# Designing a minibinder for an ABC transporter ATP-binding protein

The target is an ABC transporter ATP-binding protein from Actinomycetes.

Target sequence: MSRSNAGAAVWLESVSKSYPGKPPVQALREVSQAFRVGTFTAIMGPSGSGKSTLLQCAAGLDRPQRGRVWLGDTDLTRLSEQKRTILRRQRIGFVFQQFNLMSALTVTQNVELPLRLNGTAIDDRLIDAALRQVGLAEFAHRRPAELSGGQQQRVAVARAVVTQPEVMFADEPTGALDLRSGREVLEIFRATVDESGQTIIMVTHDPQVASHADAVLFLADGRIVRTLPASPAEAIAAELTRITGPAVR

Starting binder: MSKEIKKLLEKVIKLLKDINSEKVKKFRKKLEEFKKLDDEEFEEKKGEYMYKLIEAAEEVIMEFFFSGDDIDKETKNKVREAYEAFQRFLYKL

In silico complex, binder last:
């Protein structure tokens, strides 16, 4: 593979991953994809298409059996598990659908947790900026039980960005939220990309959610089968129907 | 329980083994109880244990990273590594 990955925050080079079973599940089949710095990419596909596996391999949470995964110029696939853990802590942000906040911690404490885990001095200005970025500065002393689900997810976004990661991964980040709360979270994602140059890679089932991205990748049977640029939800939905429908001759 | 989940669980337990803290001992005890579940018990009880494990993990994090207590760096590193493995365990569970 040439060095045509210049400007990529994350790059997958012929990545394959299978899981044991009868028959074995081939989750990814020689997937190659570059994710450009400062872009927001959505990954879609039917259940079982490999979306979560692709995200986990790209984030260094899982090791592919073949191929390489790069974060910038660092080959994650050649790192020890210990070095991958350190890299994830320092250079990657993550937003999950569930178990996003520690209930015993205040909003501020949740946001500063990654910094405390890194052993760096707490910069109150950085915490305040992250909370303002997600519109929750006045909730700093509250605990998660005092917040709506949408507000809790916005705290999780602030926590993910406070370390100024090179890439933020999101796995169904609005899947547990009502429509309005989900839209607010996605607008924050959009703003972090547009205003701060953040790179975001998100998995979603929902064309409305994917419509916020700069590009939409479609997975089927462990392969990227289609890429759309920024598109309205109805165009994304139509393409999803086309790739999951019966074959046409 | 998958091999991958079991491997992560064993890693968390191993990292916490010799830490002299009542909250760490409580967390490790609950992890050991969860590890001993057979496949039927696992499917039946995993939701209940998940909340109990999260609560115990939070107490450990509060003690080691928010309390202001003077705790040696090597012990903090073990707790940090255990917590990161625990987060991966929860994600895959």
């Amino acid at each position: 593979m040439s060095r045509s990955n210049a400007g990529a925050a994350v790059w997958l080079e012929s990545v394959s991953k299978s899981y044991p079973g009868k028959p074995p599940v081939q989750a990814l089949r020689e997937v190659s994809q570059a994710f450009r710095v400062g872009t927001f990419t959505a990954i879609m596909g039917p259940s079982g298409s490999g979306k979560s596996t692709l995200l986990q391999c790209a984030a260094g949470l899982d090791r592919p059996q073949r191929g390489r995964v790069w974060l910038g110029d660092t080959d994650l696939t050649r790192l020890s598990e210990q070095k991958r853990t350190i890299l994830r802590r320092q250079r990657i942000g993550f937003v999950f659908q569930q178990f996003n906040l520690m209930s015993a911690l205040t909003v501020t404490q949740n946001v500063e947790l990654p910094l405390r885990l890194n052993g760096t001095a707490i910069d109150d200005r950085l915490i305040d900026a992250a909370l303002r970025q997600v519109g929750l500065a006045e909730f700093a002393h509250r605990r998660p039980a005092e917040l709506s689900g949408g507000q809790q997810q916005r705290v999780a976004v602030a926590r993910a960005v406070v370390t100024q990661p090179e890439v933020m991964f999101a796995d169904e980040p609005t899947g547990a939220l009502d429509l309005r709360s989900g839209r607010e979270v996605l607008e924050i994602f959009r703003a972090t990309v547009d205003e701060s140059g953040q790179t975001i890679i998100m998995v979603t089932h929902d064309p409305q959610v994917a419509s916020h991205a700069d590009a939409v990748l479609f997975l089927a049977d462990g392969r990227i089968v289609r890429t759309l640029p920024a598109s309205p939800a109805e165009a994304i939905a139509a393409e999803l129907t086309r790739i999951t429908g019966p074959a046409v001759r | 329980m998958s091999k991958e989940i079991k491997k992560l669980l064993e890693k968390v337990i191993k990292l916490l083994k010799d830490i002299n803290s009542e909250k760490v001992k409580k967390f490790r005890k609950k992890l050991e109880e969860f590890k001993k579940l057979d496949d039927e018990e696992f499917e039946e009880k995993k939701g209940e244990y998940m909340y109990k494990l999260i609560e115990a993990a939070e107490e450990v994090i509060m003690e080691f990273f928010f309390s202001g207590d003077d705790i040696d760096k090597e012990t903090k590193n073990k707790v940090r590594e255990a917590y990161e493995a625990f987060q991966r365990f929860l994600y895959k569970l």

All structures here are computed models, and the binding outcomes drawn from them are predicted, not measured.

## Helix 3 and its neighbor, helix 4

Problem. How does Ala57→Phe, in binder helix 3, affect the starting design?

Solution. It is predicted to be neutral. Both side chains only graze target Met102, so the ring appears to add little. The starting design remains the current lead.

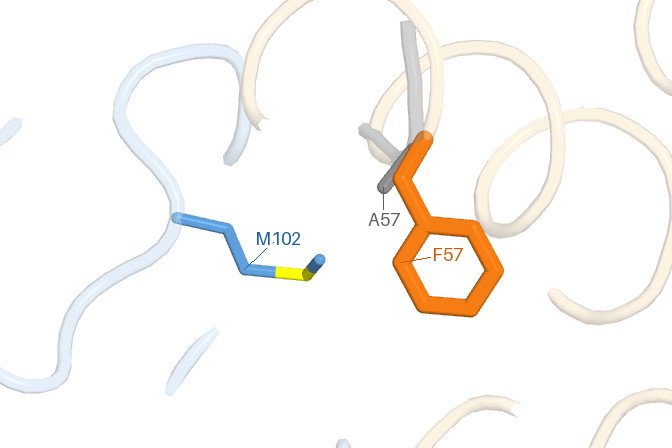
Ala57→Phe beside target Met102, with the old side chain gray, the new one orange and the target blue. Only one of the repeated predictions is pictured each time, with dashes for its possible hydrogen bonds; only those that persist from model to model count as bonds in the text.

Problem. What follows from Glu58→Arg, one position along?

Solution. Predicted binding is far weaker, and the mutant is dropped. Glu58 rests on target Met102 and hydrogen-bonds to Ser103 and the backbone of Ser103 and Ala104. With arginine, no reliable complex emerges. Its long, positive side chain probably cannot replace glutamate as a hydrogen-bond acceptor for this loop.

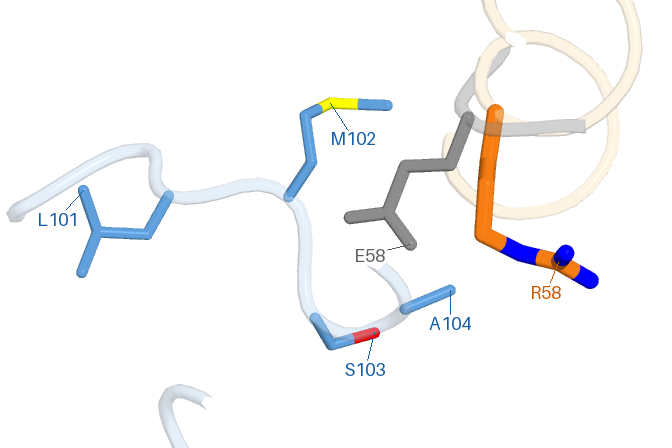
Glu58→Arg near target Met102, Ser103 and Ala104.

Problem. How does Phe66→Tyr in helix 3 fare together with Arg88→Glu in helix 4?

Solution. The pair is predicted to be severely deleterious and is discarded. Phe66 lies against target Leu105, Gln109, Leu113 and Arg116. Binder Arg88 touches target Leu61, hydrogen-bonds to its backbone and forms a salt bridge with Glu81. A glutamate might repel Glu81, but the mutant cannot be placed reliably, and neither mutation can be blamed alone.

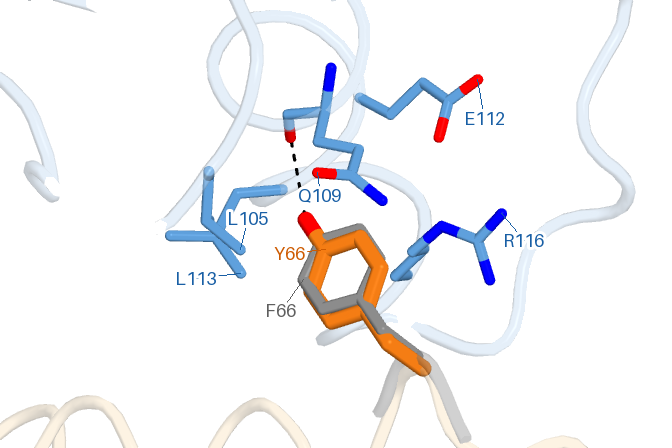
Phe66→Tyr among target Leu105, Gln109, Leu113 and Arg116.

## Around target Thr85 and Arg89

Problem. What does Glu84→Leu do in helix 4?

Solution. The modelled interaction gets stronger, making this mutant the current lead. Glu84 sits against target Thr85 and Arg89, forming a salt bridge with the latter. Leucine gives up the bridge but keeps both neighbors. Nonpolar contact with threonine's methyl group and arginine's carbon chain may be worth more than a charge pair, which must shed water to form.

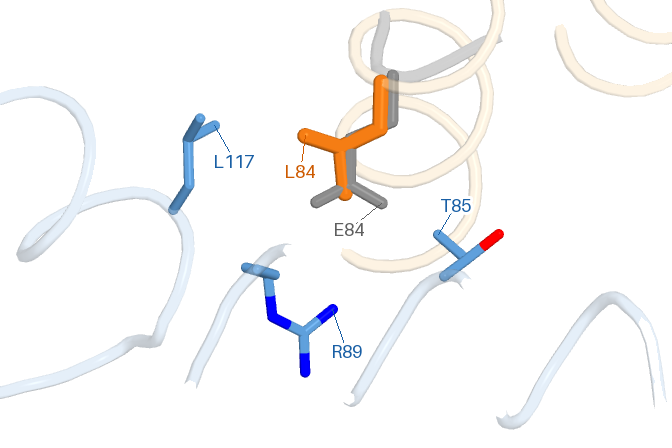
Glu84→Leu near target Thr85, Arg89 and Leu117.

Problem. One helical turn away, what is the effect of Arg80→Gln?

Solution. It is predicted to weaken binding greatly, so Arg80 stays. Despite their like charges, binder Arg80 lies against target Arg89, while also touching Leu117 and hydrogen-bonding to its backbone. Glutamine keeps the Leu117 contacts and trades packing on Arg89 for a hydrogen bond. Elsewhere, binder Met50 and Ile54 leave target Phe99, and Glu58 stops packing against Ala104. Arginine may therefore help seat the whole binder.

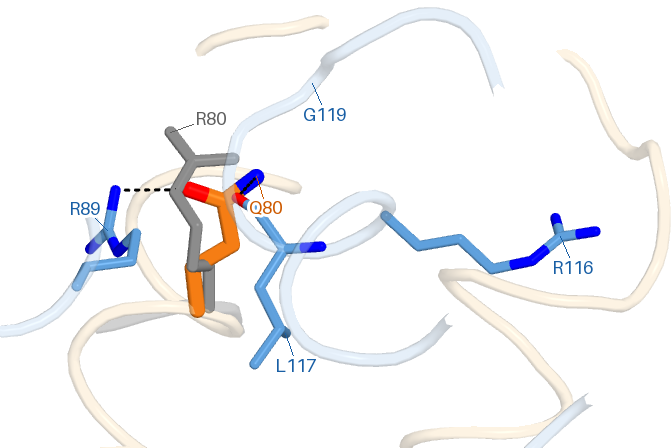
Arg80→Gln with target Arg89, Arg116, Leu117 and Gly119.

## Across the binding face

Problem. What happens when Phe66→Glu accompanies Leu84→Trp?

Solution. Predicted binding is much weaker, and neither is kept. No dependable binding mode is found. Glutamate puts a charge where Phe66 met target Leu105 and Leu113, while tryptophan may crowd leucine's place beside Thr85 and Arg89. Either could be responsible.

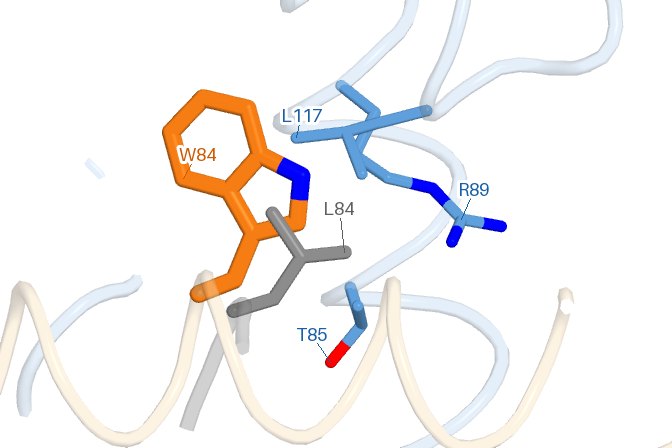
Leu84→Trp near target Thr85, Arg89 and Leu117.

Problem. How does Ile61→Trp in helix 3 combine with Arg88→Gln?

Solution. The combination is predicted to be harmful, leaving the current lead in place. The binder sits differently on the target. Tryptophan only brushes target Met102, where isoleucine packed, and Gln88 has no lasting contact to replace those with target Leu61 and Glu81. The two effects cannot be separated.

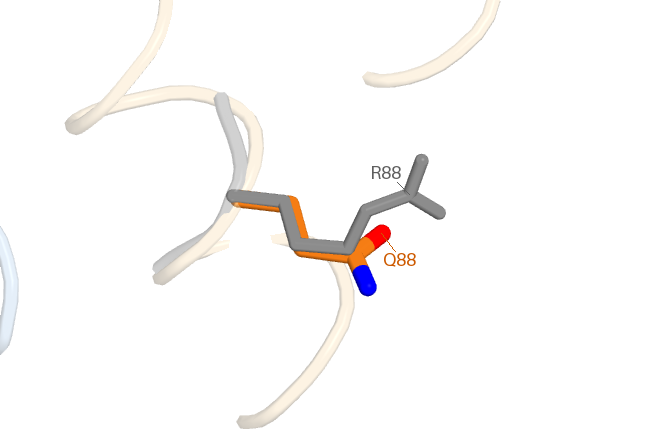
Arg88→Gln, with the old binder laid onto the new pose and no target residue near enough to draw.

Problem. Does exchanging isomers, Leu84→Ile, matter?

Solution. The modelled interaction gets weaker, so leucine is retained. Both residues touch target Thr85 and Arg89, and the contacts do not explain the difference. Isoleucine branches nearer the backbone, which may suit this helix less well.

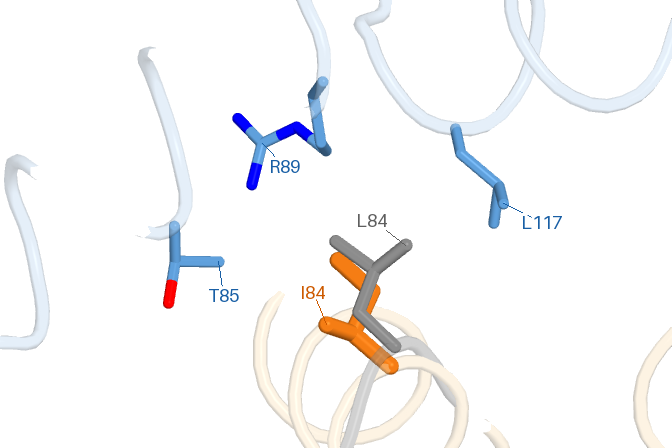
Leu84→Ile beside target Thr85, Arg89 and Leu117.

## Around target Glu81 and Leu61

Problem. What comes of Lys11→Arg in helix 1?

Solution. It is predicted to be harmless but offers no clear gain, and is not adopted. Either positive side chain merely skims target Glu81 and Thr85, suggesting a peripheral position.

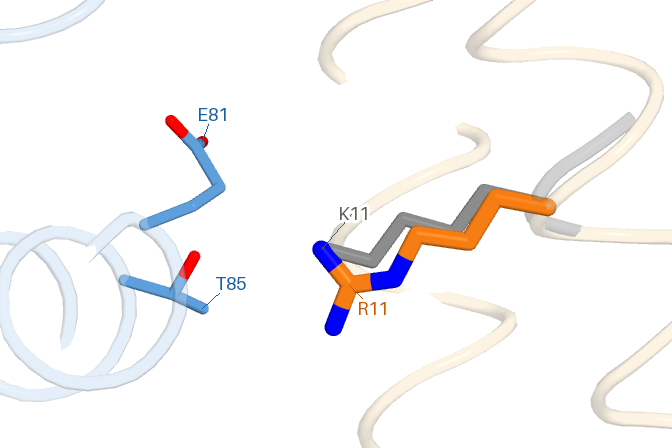
Lys11→Arg near target Glu81 and Thr85.

Problem. How does the binder respond to Arg88→Ile?

Solution. The mutation is predicted to be beneficial and joins the current lead. Isoleucine stays against target Leu61, losing the backbone hydrogen bond and the salt bridge to Glu81, but also removing a positive charge near the target's own Arg88. Binder Tyr91 gains contact with target Phe94, and binder Lys92 now hydrogen-bonds to the Leu61 backbone. Nonpolar packing without charge repulsion plausibly outweighs the losses.

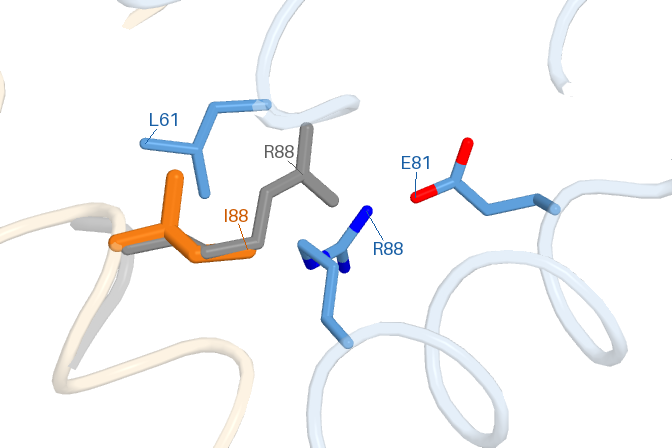
Binder Arg88→Ile with target Leu61, Glu81 and Arg88.

## The aromatic contacts and the target's Met102 loop

Problem. What results from Phe66→Val plus Tyr91→Phe, near the end of helix 4?

Solution. Together they are predicted to be highly deleterious, and both are dropped. The binder's placement becomes uncertain. Tyr91 nestles among target Gln56, Leu61, Phe94, Phe96 and Asp171, making a hydrogen bond to Asp171 that phenylalanine's ring cannot. Valine offers target Leu105 and Leu113 less surface than Phe66. Either loss could matter.

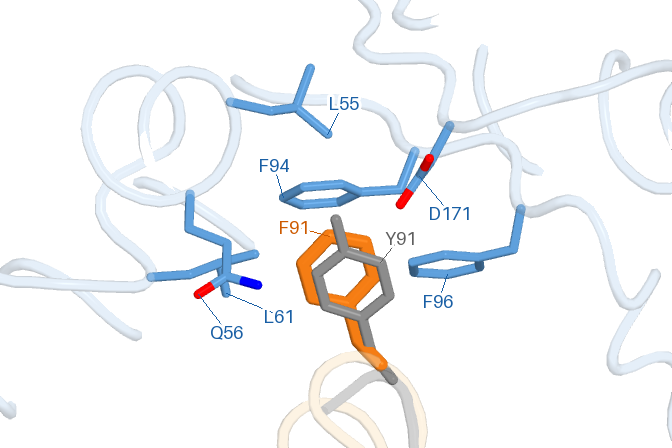
Tyr91→Phe among target Gln56, Leu61, Phe94, Phe96 and Asp171.

Problem. Back in helix 3, what does Glu58→Phe do?

Solution. Predicted binding is weaker, and the current lead stands. The ring still touches target Met102 but loses glutamate's hydrogen bonds to Ser103 and Ala104, while binder Tyr83 loses contact with target Leu113. Packing alone seems a poor substitute for bonding to this loop.

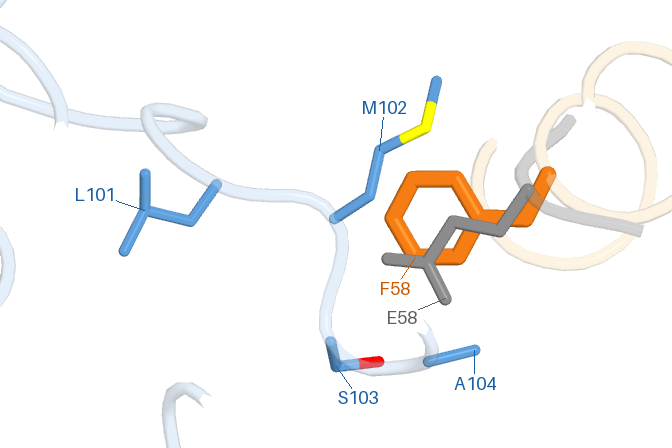
Glu58→Phe near target Met102, Ser103 and Ala104.

Problem. How does Glu58→Ser fare alongside Gln87→Met in helix 4?

Solution. The pair is predicted to strengthen binding, and this mutant becomes the current lead. Serine fits against target Met102 and Ala104 and keeps a hydrogen bond to the Ala104 backbone, though none to Ser103. Gln87 had no persistent contact, whereas methionine lightly touches target Phe99, Asn100 and Met102.

Nearby packing changes too. Binder Tyr51 reaches target Phe99, Ile54 reaches Met102, and Ile61 moves from Met102 to Leu113, while binder Tyr91 loses Phe94. A smaller residue 58 may let helix 3 resettle, but neither mutation can take sole credit.

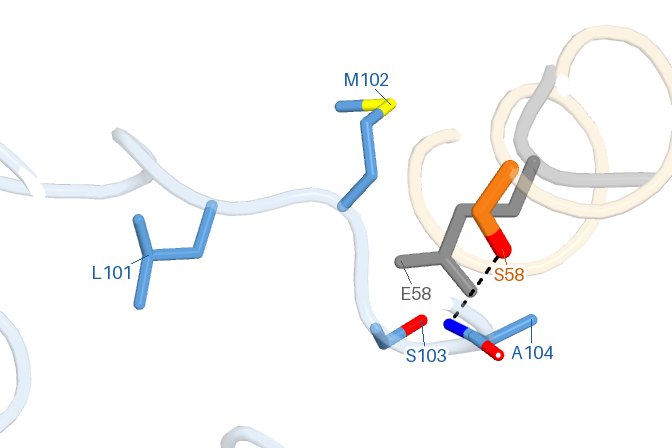
Glu58→Ser beside target Met102, Ser103 and Ala104.

Problem. What does Phe66→Tyr do on its own?

Solution. Predicted binding is essentially unchanged, so Phe66 stays. Tyrosine keeps the contacts with target Leu105, Gln109, Leu113 and Arg116. It also touches Glu112 and hydrogen-bonds to the Gln109 backbone, without evident benefit. This points to Arg88→Glu as the likelier cause of the earlier pair's predicted loss, although the binder has since changed.

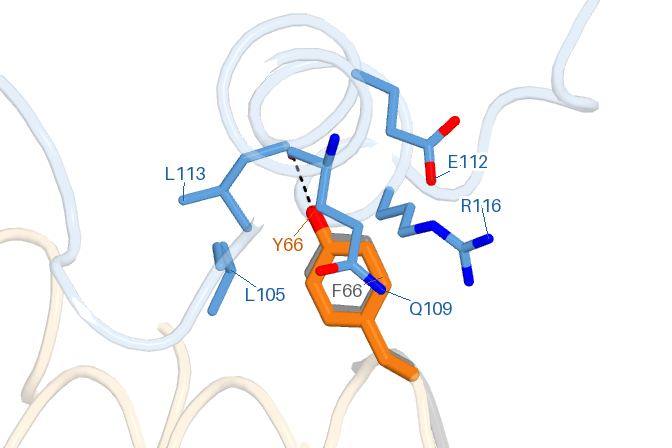
Phe66→Tyr with target Leu105, Gln109, Glu112, Leu113 and Arg116.

## The whole interface

The best design carries Glu58→Ser, Glu84→Leu, Gln87→Met and Arg88→Ile, and its predicted binding is far stronger than the starting binder's.

Final binder: MSKEIKKLLEKVIKLLKDINSEKVKKFRKKLEEFKKLDDEEFEEKKGEYMYKLIEAASEVIMEFFFSGDDIDKETKNKVREAYLAFMIFLYKL

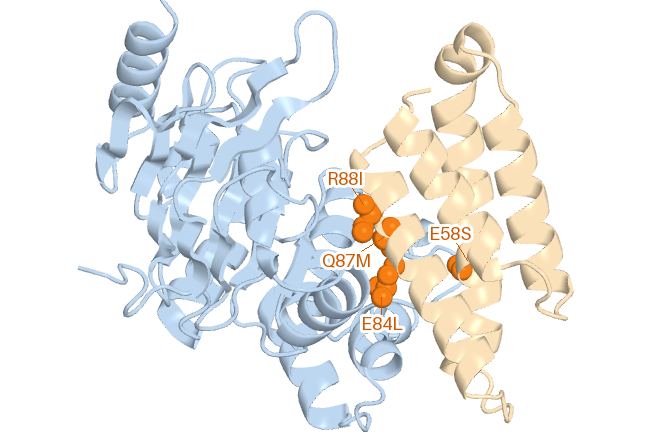
The final complex, with the target pale blue, the binder pale orange and the mutated side chains as orange spheres.

On helix 3, the predictions favor a largely nonpolar face, with Met50, Tyr51 and Ile54 over target Phe99, and Ile61, Met62, Phe65 and Phe66 across target Leu105, Leu113 and Leu117. Position 66 accepts phenylalanine or tyrosine. Position 58 suits a residue that can hydrogen-bond to the target loop, best seen as serine paired with Met87, and disfavors arginine and phenylalanine.

On helix 4, they favor Arg80 over glutamine beside target Arg89 and Leu117, Leu84 over glutamate or isoleucine against target Thr85, and Ile88 against target Leu61. At 84 and 88, a suitably shaped nonpolar side chain outperforms the original salt bridge. Binder Tyr91 and Lys92 retain polar links to target Asp171 and Asp62, respectively.

The predictions also advise caution with Trp61, Glu66, Val66, Trp84, Glu88, Gln88 and Phe91 in the binder, although each appears only in a double mutant.